User: The target is a bacterial PepSY domain-containing protein, possibly just one domain of it: MDEVRTELAAKTLAKVFAVAEFGVTESAITIINTMPVTGAIIAKHSYSIELSVMHNNGTWKSHQLAVDVKSGNVTLIY
The starting design is an 81-residue minibinder: QNSLSSKFGGLFTVNIDQEAFAALIRFFLGEKDAEAIINGDKSEIKKIRKKLEKKFKSKSGSKYIKVLKNVFNSQLDKLLA

The two are predicted to dock like this:
């Protein structure tokens, strides 16, 4: 129940970040992996999201984002 | 001249539905405000804009925060229309 909505929130923030920071449209973004932090290692409201972006130079690049759904903070790891 | 300019502005927006917006509001503000979104309670929805301004008051004006605020305000405008 809440896991699906939490994941939806995290993916949405990741897309907003990618649109804003990479200057691409939403259609250029593919979510590759979403790791909710609910297992043995508790990170409060954080998700590790891998996405692939078609950048304006025609190159696909993978990026890793740390998303905190409660604060709305998103950090580009690489 | 160009009738089909890049007027959609898709570069600075993300399409979200009511469920996604309510999920974000739930984590940012709480269950009460999320329920207001779901139920279409316009008097409570009017208050959400100010609450979001307070939540993001101390954050820098990064491109991400600016786009996020625009997405939220667009959704609030639709709900209050």
Where do they meet?

Reply: The binder covers a largely nonpolar helical surface, including target L8, A9, T12, L13, V16, F17 and A20, and reaches the loop and strand from target V69 to V74. Its second and fifth helices supply much of the contact. All structures and outcomes here are computed predictions, with no binding measured.

User: After V14A+L24Q+V67I+L68F, does the binder hold the target more or less avidly?

Reply: Far less avidly, by prediction, so the starting design remains the current lead. Binder V14, L24, V67 and L68 originally cover a patch around target L13 and V16. The variant cannot be placed reliably, so its contacts are unknown. Burying a polar glutamine may hurt, but no single edit can be blamed.

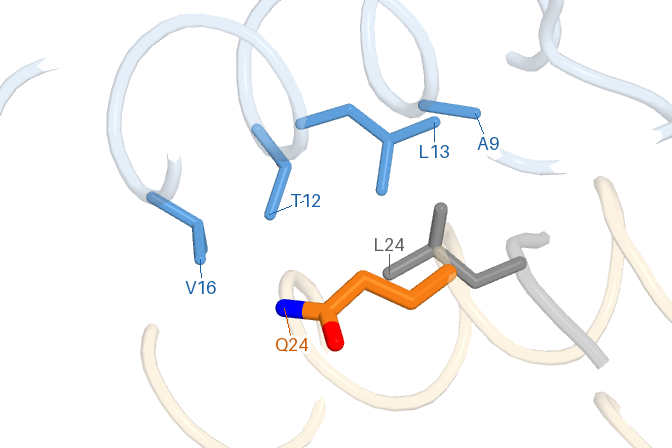
L24Q near target A9, T12, L13 and V16, with the variant overlaid on the earlier pose, the old side chain gray, the new one orange and target residues blue. Only one of the repeated predictions is pictured each time, with dashes for its possible hydrogen bonds; some don't hold up in repeat predictions, and the text doesn't count them.

User: Tell me plainly whether A20E+K63R helps or harms binding.

Reply: It helps in the model, and this becomes the current lead. Binder E20 keeps alanine's contact with target L8 and adds a salt bridge to target K15. Binder R63 rests against target A20, as the lysine does. The new charge pair is a plausible cause, though the edits are not separated.

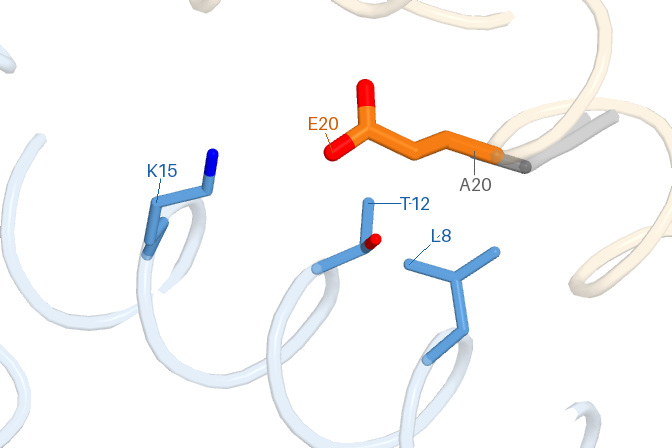
A20E beside target L8, T12 and K15.

User: If S5A+I16F were adopted, would it be worth keeping?

Reply: No, predicted binding declines. Binder position 5 makes no lasting contact either way. Binder I16 only grazes target T12, while F16 presses against target T12 and V16. More contact is not automatically better: the ring may strain the binder's loop, though the contacts alone don't explain the loss.

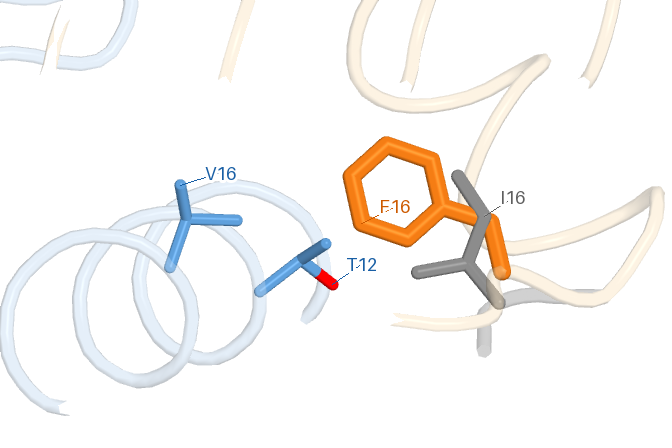
I16F beside target T12 and V16.

User: Is S5Q+N15L+E19L+E20Q a stronger binder than the current lead?

Reply: No, it is predicted to be equivalent, and is not kept. Binder Q20 trades the salt bridge for a hydrogen bond to target T12, which may compensate. Binder L15 loses the backbone hydrogen bond to target E26, L19 eases away from target L8, and position 5 stays uninvolved. Binder F12 also gains contact with target V24.

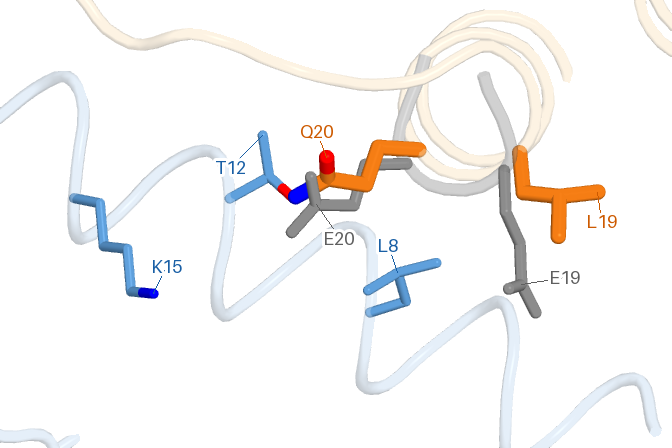
E20Q and E19L with target L8, T12 and K15.

User: I'm worried L24Y+R63W might wreck binding. Should I be?

Reply: Yes, binding is predicted to worsen sharply. Binder L24 nestles among target A9, T12 and L13, whereas tyrosine keeps only L13. Binder W63 adds a hydrogen bond to the backbone of target A20, but binder F28 loses target L13 and binder Y64 loses its backbone hydrogen bond to target E21. Either bulky newcomer may be displacing its neighbours.

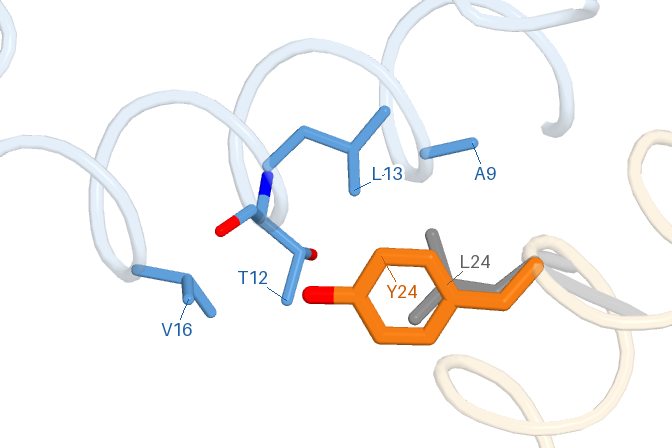
L24Y with target A9, T12, L13 and V16.

User: With F12K+Y64R, is binding more or less avid?

Reply: Much less avid, the prediction says. Binder Y64 lies against target V16, F17, E21 and V74 and forms hydrogen bonds with target E21 and G72. Arginine contacts only target F17 and A20. Binder K12 also gives up most of phenylalanine's contact with target V19 and G23. Flexible, charged chains probably cover these surfaces less well than rings.

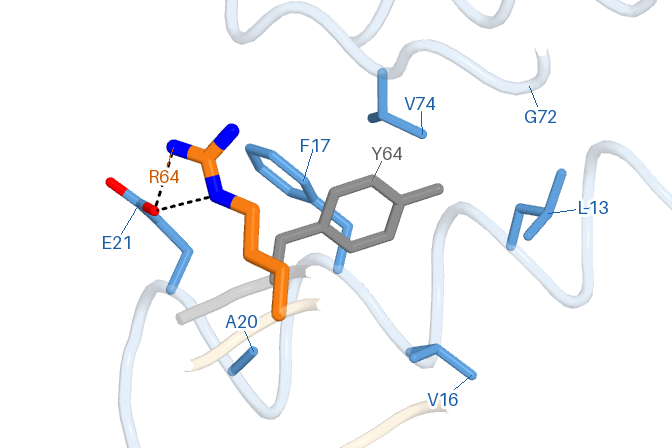
Y64R with target residues including V16, F17, E21, G72 and V74.

User: Does L4K+L24R help or harm?

Reply: It harms predicted binding greatly. Binder position 4 has no stable contact in either form. Binder R24 still reaches target A9, T12 and L13, but brings a charge into a mostly nonpolar patch, and binder E20 loses its salt bridge. The cost of burying that charge is a likely reason, though L4K could contribute.

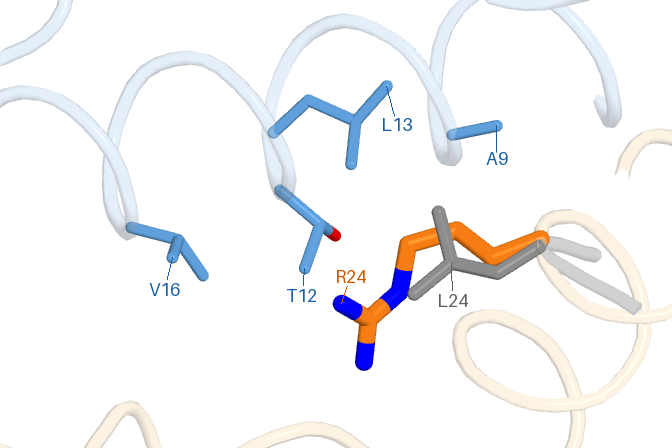
L24R with target A9, T12, L13 and V16.

User: Would R26V+S62E be worth keeping for binding purposes?

Reply: Not especially; modelled binding barely changes, so the current lead stays. Binder V26 keeps contact with target R5 and removes a close pairing of positive charges. Binder E62 loses serine's faint touch on target E21, and binder Y64 no longer packs there. Small gains and losses may cancel.

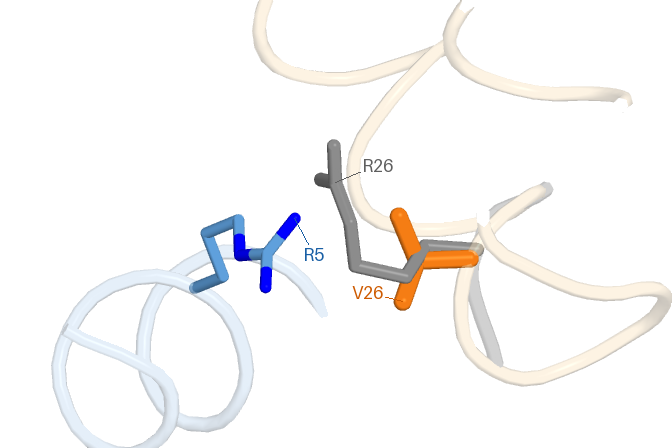
R26V beside target R5.

User: Does V14A+F27K bind more strongly than the current lead?

Reply: No, it is computed to be about equal and is set aside. Binder A14 keeps target V16 but loses target V19 and E26. Binder F27 spans target R5, T6, A9, H45 and V69, while lysine keeps T6 and V69 and hydrogen-bonds to T6. That bond may offset the reduced packing.

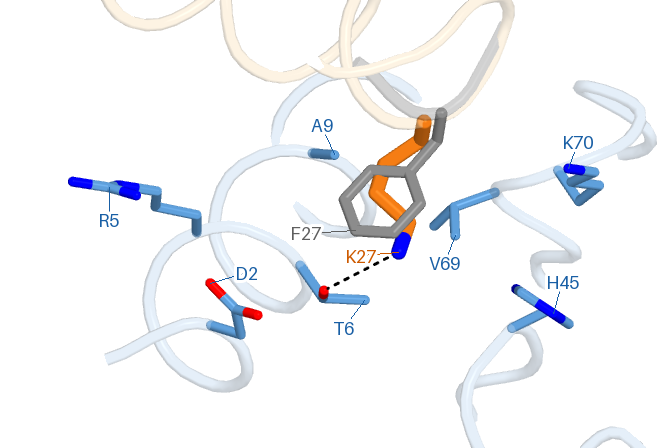
F27K with target residues including R5, T6, A9, H45 and V69.

User: Should I worry that S3L+F72M might ruin binding?

Reply: No, it is expected to enhance binding, and both edits join the current lead. Neither binder position has a lasting contact with the target before or after, so the contacts don't explain the gain. An effect on the binder's own fold is possible.

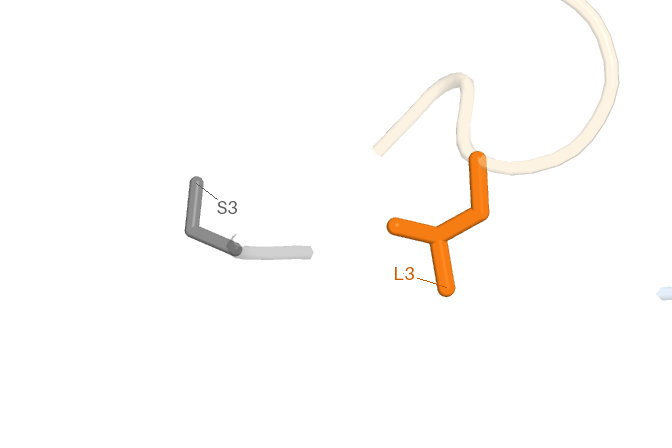
S3L, with the old binder overlaid on the new pose and no target residue near enough to draw.

User: After K7I+Q75R, is the target bound more or less avidly?

Reply: Apparently neither; predicted binding looks unchanged, and the edits are dropped. Both binder positions stay out of steady contact with the target.

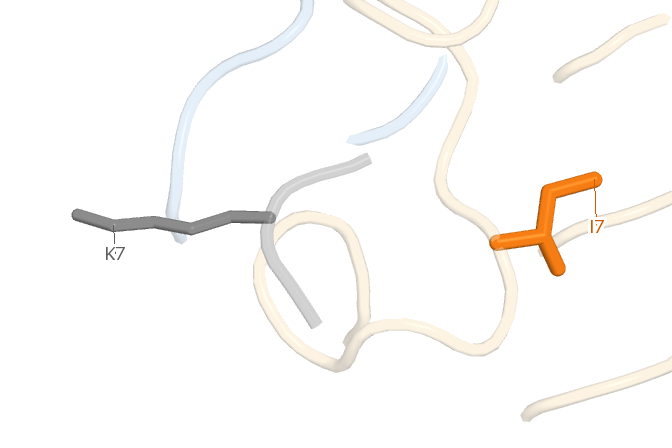
K7I, with the old binder overlaid on the new pose and no target residue in drawing range.

User: Plainly, does F12S+E19F help or harm?

Reply: Neither, really, in the model, so the current lead holds. Binder S12 gives up phenylalanine's contacts with target V19, G23 and V24, suggesting that they are dispensable. Binder position 19 only brushes target L8, as glutamate or as phenylalanine.

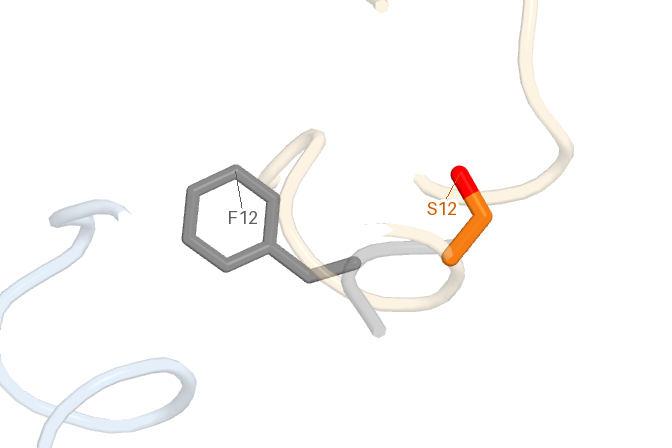
F12S, with the old binder overlaid on the new pose and no target residue close enough to show.

User: If F12M+E19R+F56Y+L68N were adopted, would it be worth keeping?

Reply: No, computed binding declines. Binder M12 preserves the contacts at its position, R19 still skims target L8, and Y56 loses only a faint touch on target S71. The clearest change is binder L68, which packs against target L13 and V16, while asparagine hardly reaches them. Losing that nonpolar cover is the likeliest cause, though this step does not isolate it.

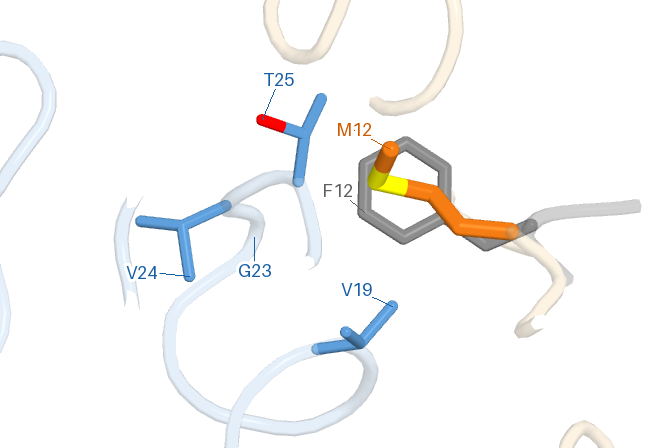
F12M with target V19, G23, V24 and T25.

User: Is the F12I+E19T variant stronger than the current lead?

Reply: No, it is equivalent by prediction and is not carried forward. Binder I12 retains just a glancing contact with target V19, and T19 remains marginal at target L8. Binder R63 loses a hydrogen bond to the backbone of target A20. Both edited positions again look tolerant.

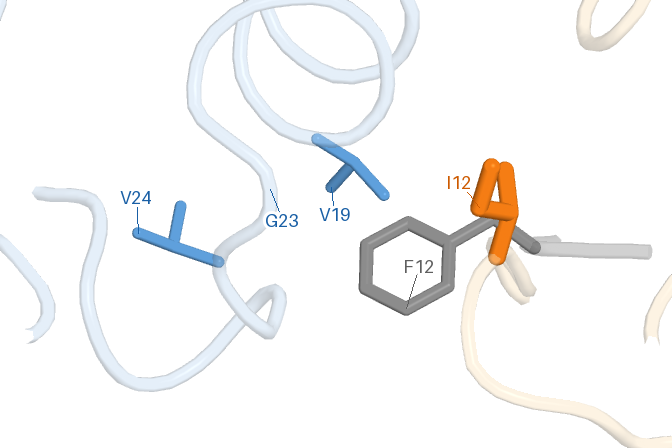
F12I with target V19, G23 and V24.

User: I'm worried about E19Y+I25V+F27T+S60K. Should I be?

Reply: No, binding is predicted to improve, and this becomes the current lead. Binder T27 covers less surface than phenylalanine, but keeps target T6 and V69 and hydrogen-bonds to the V69 backbone. Binder R26 gains a hydrogen bond to target T6. Binder Y19 only grazes target L8, and positions 25 and 60 make no stable contact. The new hydrogen bonds may explain the gain, but the four edits share the credit.

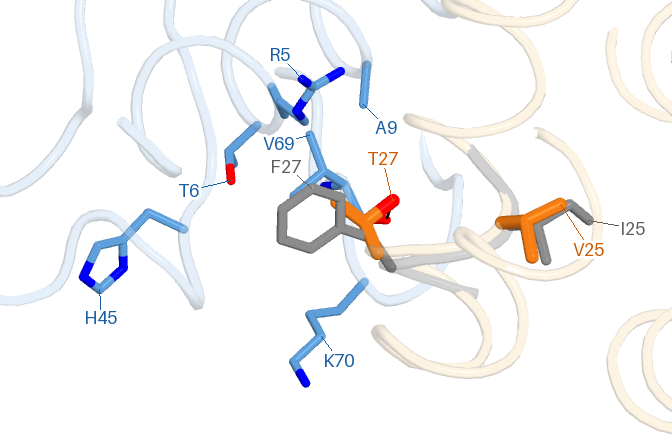
F27T and I25V with target R5, T6, A9, H45, V69 and K70.

User: After E20D+K55A, does it bind more or less avidly?

Reply: Less avidly, according to the prediction, so neither edit is kept. Binder D20 still touches target L8 but loses the salt bridge to target K15, probably because aspartate is one carbon shorter. Binder A55 cannot make lysine's hydrogen bond to the backbone of target K70, and binder K59 loses its bond to target N73. Any of these losses could matter.

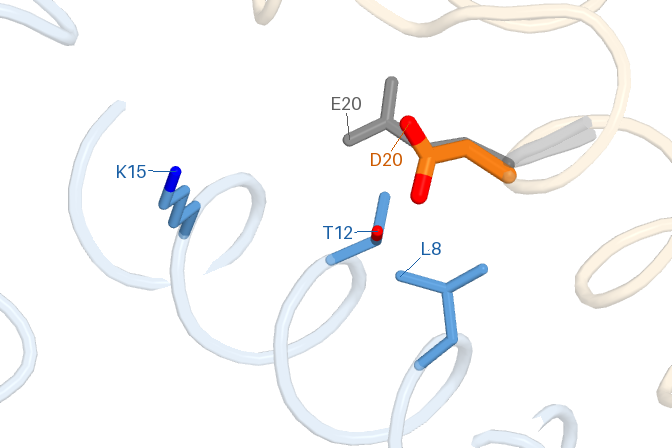
E20D beside target L8, T12 and K15.

User: Which design is best overall?

Reply: The one carrying S3L+E19Y+A20E+I25V+F27T+S60K+K63R+F72M, predicted to bind far better than the start: QNLLSSKFGGLFTVNIDQYEFAALVRTFLGEKDAEAIINGDKSEIKKIRKKLEKKFKSKKGSRYIKVLKNVMNSQLDKLLA

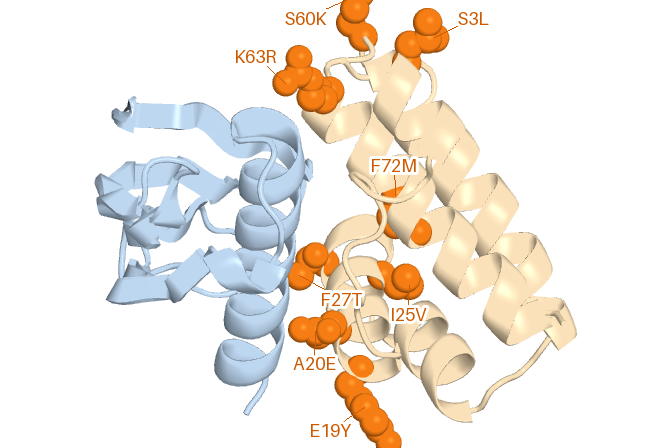
The whole final complex, with the target pale blue, the binder pale orange and side chains that differ from the start as orange spheres.

User: What does this target want from a binder?

Reply: The predictions favor a snug nonpolar core ringed by polar contacts, although every step combines edits, so individual roles are inferred. In the core, they favor leucine at binder 24 against target A9, T12 and L13, and leucine at binder 68 against target L13 and V16, supported by binder F28 and V67. Tyrosine at binder 64 offers both a ring for packing and hydrogen bonding.

Around the rim, they favor glutamate at binder 20 reaching target K15, though glutamine seems tolerated. They also favor hydrogen bonds from binder T27, K55 and K59 to target V69, K70 and N73, respectively. Binder position 27 need not be aromatic, and positions 12 and 19 accept varied side chains.

The predictions disfavor designs with a polar, charged or bulky aromatic residue at binder 24, arginine at 64, asparagine at 68 or phenylalanine at 16, and those that shorten the side chains at 20 and 55 together.